# Designing a minibinder against a Nudix hydrolase domain

The binder covers a surface of loops, strands and part of a helix on a Nudix hydrolase domain-containing protein, where charged and aromatic side chains lie close together.

Target sequence: MAIALSCGLVLLNEDAEILLAHATETRHWDIPKGAPEPGESDREAALRETREETGLVLAPHTLIELGRFALRRGKDVHLFATRLRRADISLNALICTSMFASYHSGRLIPEMDAYRWASADDVPHYASQSLARLFAVALPLAEIHARLLAAGR

Starting binder sequence: MSAIWFIIEALYDISDAEEMVAYMHEQLPDVDYDALRRAYLRYRDATDNNDFDRSDLNEFMDALLDLMQ

This is the structural model for those sequences.
């Protein structure tokens, strides 16, 4: 396959801030995302990755589709979005159950180890360059937020 | 694996390709220099200016581990 695909979730709060998770043992924060499994729709993959990486279980019908975008050469992302109030989520209660082998110790540790809300201005300071560019140009967070409100979310 | 960890951290701080490969060889002196260069250039071609995710790092680490055997 010439292009890798990840399916991911843009979760916004009432202030149009995006939920980011810190990728353990890296300097980057990311949205919950990952490759679809055989037989899985892209929406299903985004929901599963969100559950695995944050513990959040979201109803499929609350998601709006944002589209498929190129992150960089050879890598696409298919994005969905939903909206929750900040008060409905305790960041300290979010937990990642997806594991990887630590680059430092070799032990299995969670792929994500911290969570935060990030404003549009914060995103370039936390996310990868390609993800930050995506939310700066193709998918401004305020526009996603407006689309969610228009869809009754 | 402290050598791998030091190499992963250096990805953020060393931008010159020849400097990075030399550093990798300092951490892995028993690995063929040209093999390290090829692994790094493959990683650099797949990413740009540290624009990577976990899967990119895992592929790079797996390549290094294969070379260490």
């Amino acid at each position: 396959m010439a292009i890798a695909l990840s399916c991911g979730l843009v979760l916004l709060n009432e202030d149009a801030e995006i939920l980011l998770a810190h990728a353990t043992e890296t300097r980057h924060w990311d949205i919950p995302k990952g490759a679809p499994e055989p037989g899985e729709s892209d929406r299903e993959a985004a929901l599963r990755e969100t559950r695995e990486e944050t513990g959040l279980v979201l109803a499929p019908h609350t998601l709006i589709e944002l589209g498929r975008f190129a992150l960089r050469r050879g890598k696409d992302v298919h994005l969905f979005a939903t909206r929750l109030r900040r008060a409905d989520i305790s960041l300290n209660a979010l937990i990642c159950t997806s594991m990887f082998a630590s680059y430092h110790s070799g032990r299995l540790i969670p792929e994500m180890d911290a969570y935060r809300w990030a404003s549009a201005d914060d995103v370039p300071h936390y996310a990868s360059q390609s993800l930050a560019r995506l939310f700066a140009v193709a998918l401004p967070l305020a526009e996603i937020h407006a689309r969610l409100l228009a869809a009754g979310r | 694996m402290s050598a791998i960890w030091f190499i992963i951290e250096a990805l953020y701080d060393i931008s010159d390709a020849e400097e990075m490969v030399a550093y990798m060889h300092e951490q892995l002196p028993d690995v063929d220099y040209d093999a390290l260069r090829r692994a790094y250039l493959r990683y650099r071609d797949a990413t740009d200016n540290n624009d990577f995710d976990r899967s990119d790092l895992n592929e790079f680490m797996d390549a290094l581990l294969d070379l260490m055997q």

All structures and changes in binding described here are computed, and none is confirmed by measurement. Each variant is made from, and compared with, the best design so far, called the parent.

## Helix 4 and the surrounding contacts

Problem: What does mutating binder arginine 54 to lysine do to binding?

Solution: It is predicted to impair binding, so the parent stays. In helix 4, Arg54 rests against target Phe100 and hydrogen-bonds to Tyr103 and the backbones of Thr24 and Glu111. Lysine keeps most of this and adds packing on target Ala23 and Thr26, but loses the Tyr103 bond. Its single amine probably cannot span as many partners as arginine's broad guanidinium group.

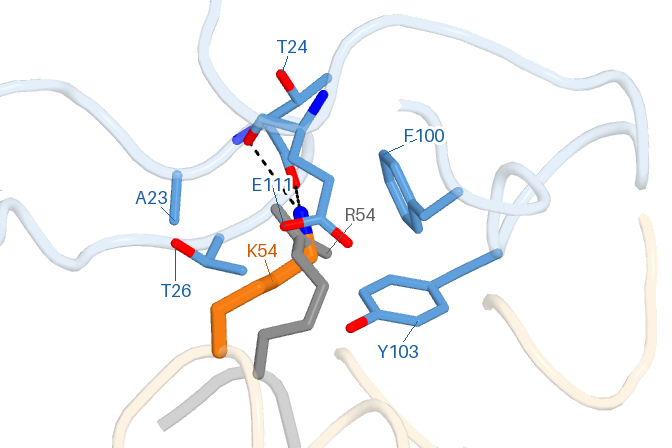
Arginine 54 to lysine near target Thr24, Phe100, Tyr103 and Glu111, with the old side chain gray, the new one orange and target residues blue. The close-ups each come from a single predicted structure, whose polar contacts are dashed; only those that persist from model to model count as bonds in the text.

Problem: Does the variant combining aspartate 48 to histidine, asparagine 49 to tyrosine and aspartate 56 to glutamine bind less well than the parent?

Solution: Yes, far less well in the prediction, and it is dropped. The parent's loop residues 48 and 49 hardly engage the target, whereas Asp56 in helix 4 forms salt bridges with target Arg72 and Lys75. Losing negative charge may be responsible, but the variant cannot be placed reliably and no mutation is tested alone.

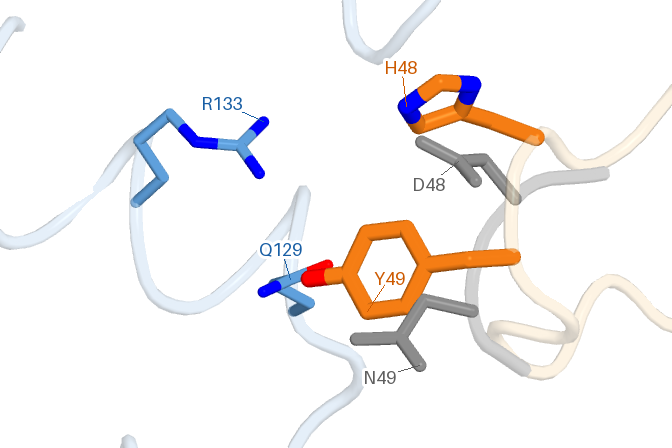
Asparagine 49 to tyrosine and aspartate 48 to histidine, overlaid on the parent's pose near target Gln129 and Arg133.

Problem: Can isoleucine 4 to tryptophan, glutamate 9 to valine and arginine 54 to glutamate together be regarded as beneficial for the binder?

Solution: No, they are predicted to be highly detrimental and are discarded. In the parent's helix 1, Ile4 grazes target Tyr103 and Glu9 pairs with target Arg27. Removing that pairing and reversing the charge at position 54 could both hurt, though no dependable complex emerges to show how.

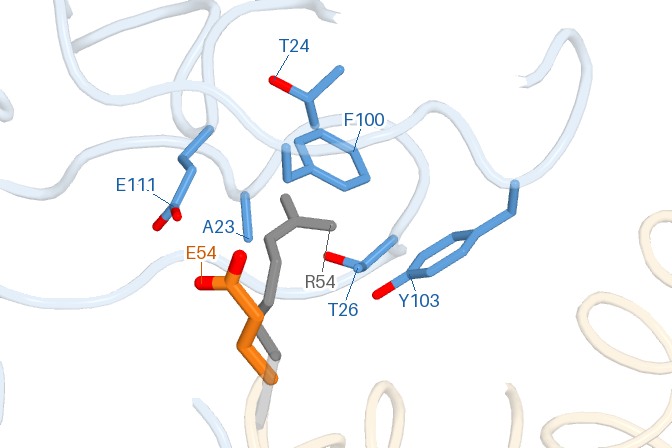
Arginine 54 to glutamate, overlaid on the parent's pose near target Thr24, Phe100 and Glu111.

Problem: What does binder arginine 54 to phenylalanine do to binding?

Solution: It greatly impairs predicted binding and is rejected. The binder's placement becomes uncertain, plausibly because a phenyl ring cannot donate arginine's hydrogen bonds to the target backbone.

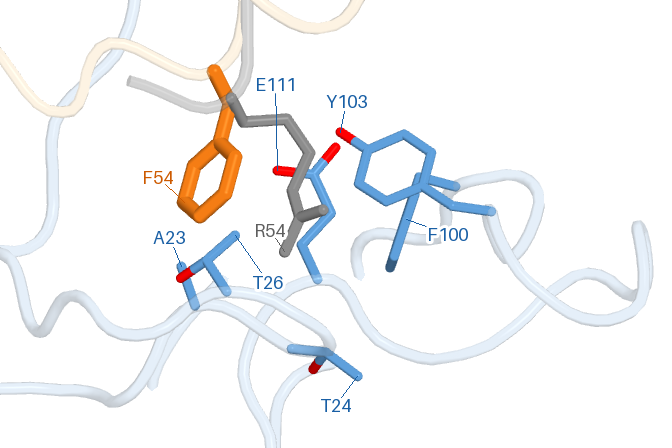
Arginine 54 to phenylalanine, overlaid on the parent's pose near target Thr24, Phe100 and Tyr103.

Problem: Does the arginine 54 to leucine variant bind less well than the parent?

Solution: Yes, it is expected to bind far less well, so Arg54 stays. Again no trustworthy arrangement is found. Since lysine costs less than either nonpolar replacement, this site seems to need a positively charged hydrogen-bond donor.

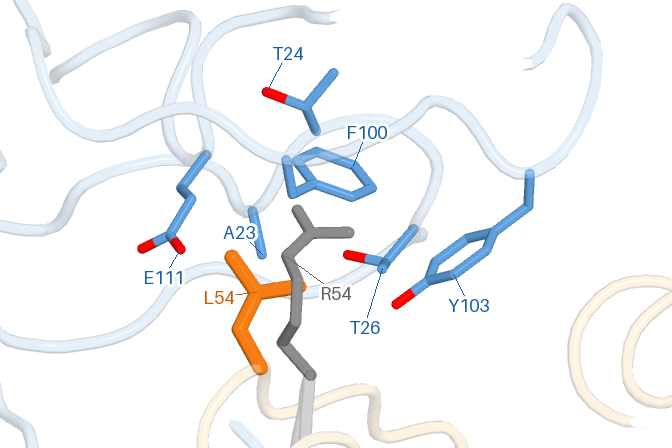
Arginine 54 to leucine, with target Thr24, Phe100, Tyr103 and Glu111.

## Helix 3 and the target's aromatic loop

Problem: Can binder arginine 44 to leucine be regarded as beneficial for engaging the target?

Solution: Yes, it is predicted to be beneficial, and this variant becomes the parent. Neither side chain at this helix 3 position makes lasting target contact. Nearby, binder Asp48 now lies against target Arg72 and Arg73, while binder Asp51 trades its contacts with target Gln129 for a salt bridge to Arg133. The effect seems indirect, perhaps because leucine removes a positive charge from a binder facing a basic patch.

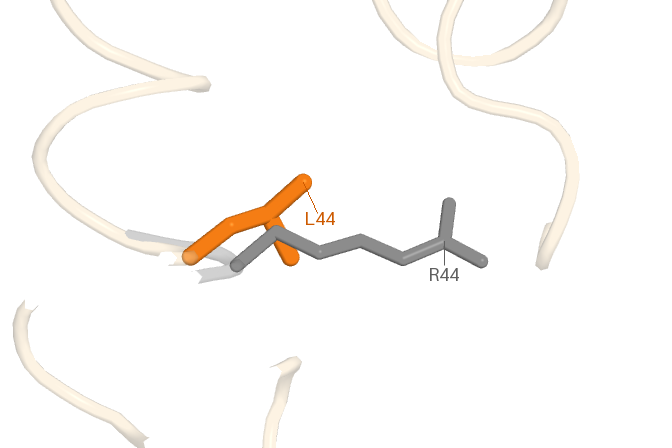
Arginine 44 to leucine, with no target residue near enough to draw.

Problem: What does binder alanine 46 to tryptophan do to binding?

Solution: It impairs modelled binding and is not kept. Ala46 in helix 3 hydrogen-bonds through its backbone to target Arg72, whereas tryptophan finds no stable partner. Despite gains elsewhere, the salt bridge from binder Asp51 to target Arg133 also goes. The bulky ring may shift how the binder sits.

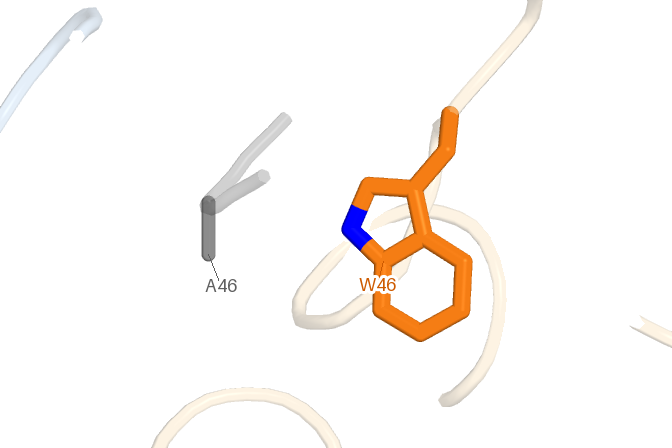
Alanine 46 to tryptophan, with the parent overlaid on the new pose and no target residue near enough to draw.

Problem: Does the tryptophan 5 to phenylalanine variant bind less well than the parent?

Solution: No, it is predicted to bind about as well, and the parent is retained. Either ring, projecting from helix 1, fits against target Glu25, Tyr103 and His104, so the smaller aromatic apparently suffices.

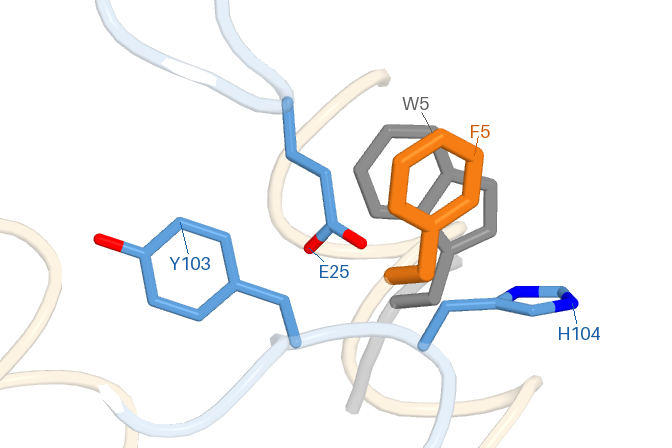
Tryptophan 5 to phenylalanine, with target Glu25, Tyr103 and His104.

Problem: Can aspartate 45 to glutamate, threonine 47 to serine and alanine 63 to aspartate together be considered beneficial for the binder?

Solution: Yes, computed binding improves, and all three carry forward. In helix 3, residue 45 keeps its salt bridge to target Arg73 but loses a backbone hydrogen bond, and residue 47 still only brushes target Arg72. Residue 63 in helix 4 stays out of contact. Elsewhere, binder Asp53 and Asp56 gain salt bridges to target Arg72 and Lys75, respectively. Extra negative charge may help, but no single mutation can be credited.

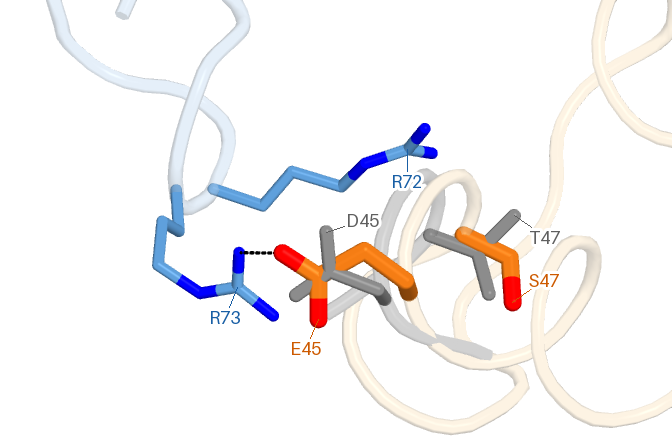
Aspartate 45 to glutamate and threonine 47 to serine, with target Arg72 and Arg73.

Problem: What does binder methionine 61 to arginine do to binding?

Solution: It enhances predicted binding, giving a new parent. Met61 in helix 4 leans on target Tyr103. Arginine preserves that packing and adds a hydrogen bond to the backbone of target Ala101. Its long stem and polar tip probably let it do both jobs.

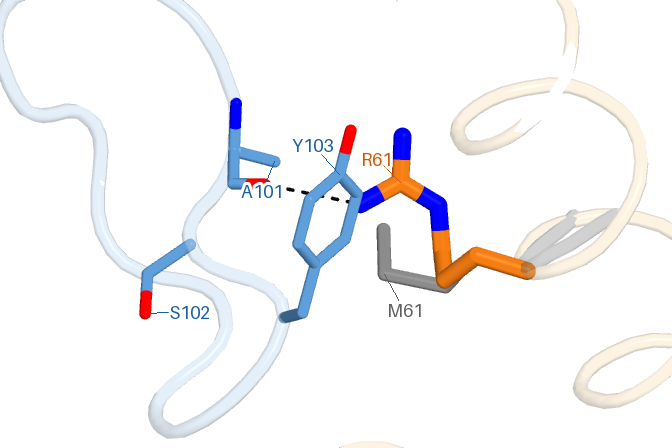
Methionine 61 to arginine, with target Ala101, Ser102 and Tyr103.

## Helix 1 and the target's arginines

Problem: Does the variant with isoleucine 4 to tryptophan, glutamate 9 to aspartate and tyrosine 12 to phenylalanine bind less well than the parent?

Solution: Yes, it is modelled as binding far less well and is set aside. Binder Trp4 gains packing on target Tyr103, but residue 9 swaps its salt bridge with target Arg27 for a hydrogen bond to His104. Binder Phe12 lies against target Glu25, Thr26 and Arg27 without tyrosine's bond to the Arg27 backbone. Lost polar contacts may outweigh the added packing, though the mutations' effects cannot be separated.

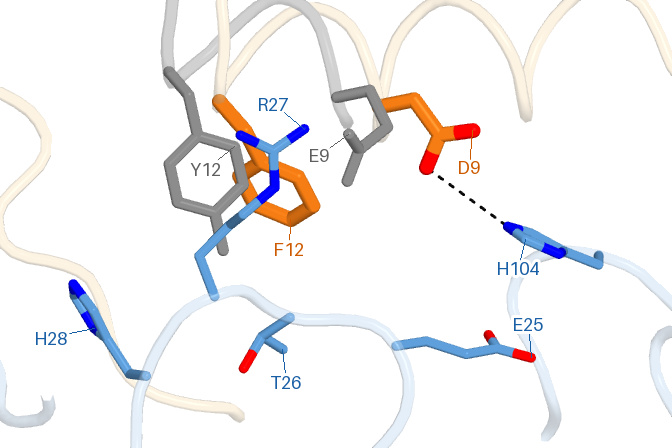
Tyrosine 12 to phenylalanine and glutamate 9 to aspartate, with target Glu25, Thr26, Arg27 and His104.

Problem: Can methionine 1 to phenylalanine, tryptophan 5 to arginine and aspartate 13 to tryptophan jointly benefit the binder?

Solution: No, they are predicted to be very detrimental and are left behind. At the binder's tip, Phe1 extends its contact from target His104 to Ser105 and Gly106. However, residue 5 loses its packing on target Glu25 and Tyr103, and residue 13 touches target Arg27 without the former salt bridge. Either loss could contribute.

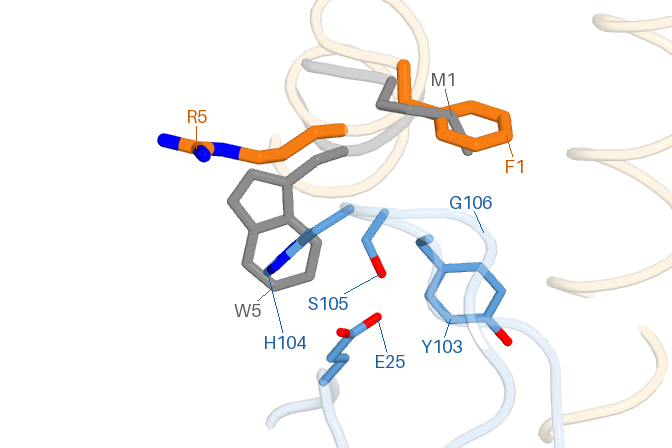
Methionine 1 to phenylalanine and tryptophan 5 to arginine, with target Glu25, Tyr103, His104, Ser105 and Gly106.

Problem: What does binder glutamate 45 to valine do to binding?

Solution: It leaves predicted binding roughly unchanged, so the parent stays. In the current parent, Glu45 engages target Arg73 only through its own backbone. Valine scarcely reaches that arginine, suggesting the contact contributes little.

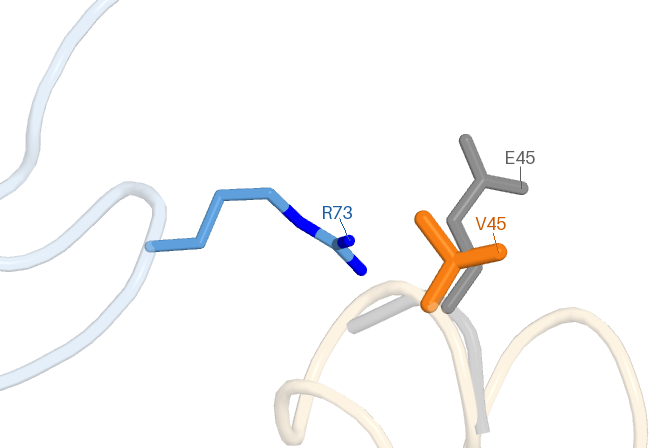
Glutamate 45 to valine, with target Arg73.

Problem: Does the variant with glutamate 45 to glutamine, aspartate 51 to tryptophan and leucine 57 to alanine bind less well than the parent?

Solution: Yes, its expected binding is far weaker, and it is discarded. Loop residue 51 gives up target Arg72 and the salt bridge to Arg133, settling against Arg27, His28 and Ser128. Binder residues 45 and 48 lose hold of target Arg73, while residue 57 still meets target Tyr103. Disrupted charge pairing is a likely cause, although no mutation is isolated.

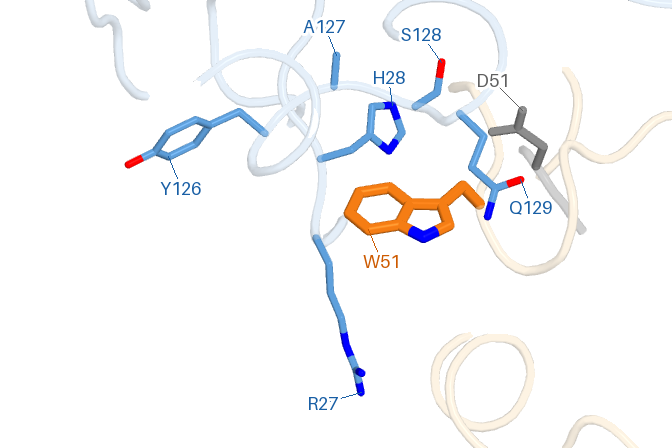
Aspartate 51 to tryptophan, with the parent overlaid on the new pose near target Arg27, His28 and Ser128.

Problem: Can binder tyrosine 12 to lysine be regarded as beneficial?

Solution: No, it is predicted to be detrimental, and Tyr12 stays. Tyrosine rests on target Arg27 and bonds to its backbone, whereas lysine makes only glancing contact. Binder Glu9 and Asp13 also lose their salt bridges to Arg27, perhaps because the new positive charge repels it.

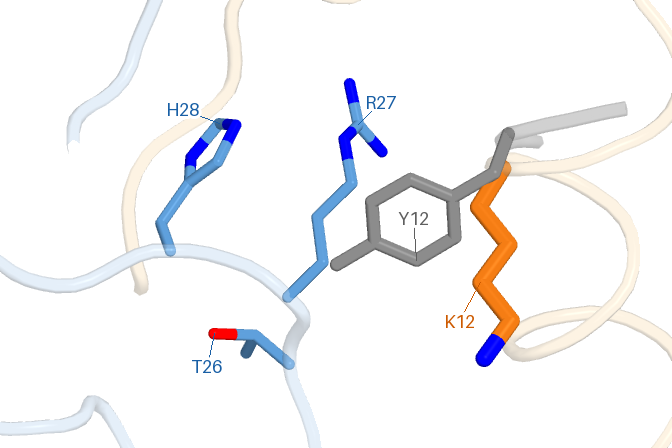
Tyrosine 12 to lysine, with target Thr26, Arg27 and His28.

Problem: What does binder tyrosine 12 to glutamate do to binding?

Solution: It leaves computed binding about the same and is not adopted. Glutamate keeps the packing on target Arg27 and a bond to its backbone, and adds another through its own backbone. This may offset the loss of binder Glu9's salt bridge to Arg27.

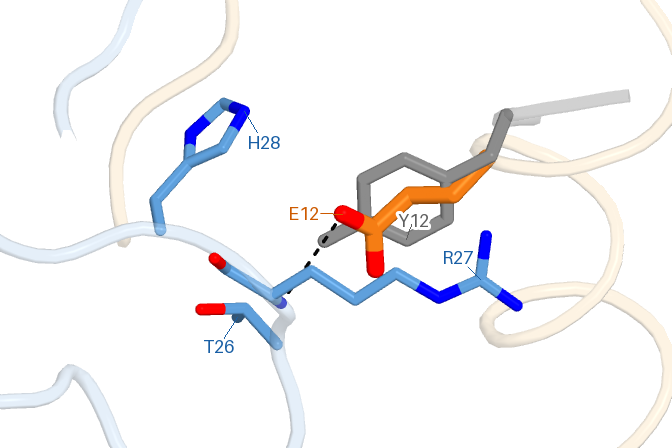
Tyrosine 12 to glutamate, with target Thr26, Arg27 and His28.

## The whole interface

The best design carries arginine 44 to leucine, aspartate 45 to glutamate, threonine 47 to serine, methionine 61 to arginine and alanine 63 to aspartate. It is predicted to bind far better than the start, with a confidently modelled interface.

Final binder sequence: MSAIWFIIEALYDISDAEEMVAYMHEQLPDVDYDALRRAYLRYLEASDNNDFDRSDLNEFRDDLLDLMQ

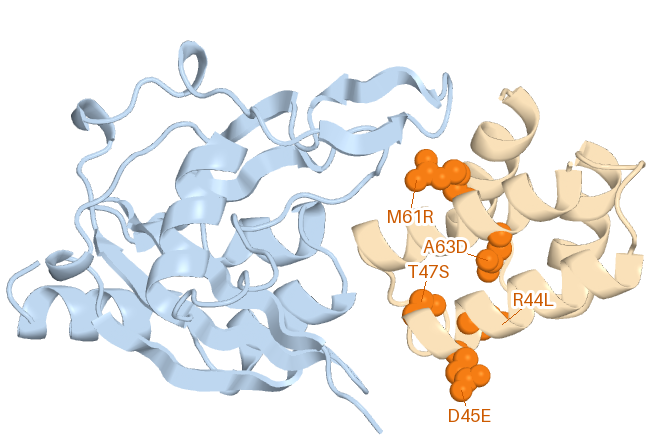
The final complex, with the target pale blue, the binder pale orange and side chains that differ from the start as orange spheres.

The predictions favor arginine at binder positions 54 and 61, where it can bond to the target backbone, and an aromatic ring at position 5 against target Tyr103 and His104. They favor leucine over arginine at 44 and appear to favor acidic residues at 48, 51, 53 and 56, facing target Arg72, Arg73, Lys75 and Arg133. Target Arg27 seems well served by acidic partners at binder positions 9 and 13, with tyrosine or glutamate at 12 to bond to its backbone. Position 45 tolerates valine. The predictions discourage replacing Arg54, crowding position 46 with tryptophan or placing lysine at 12.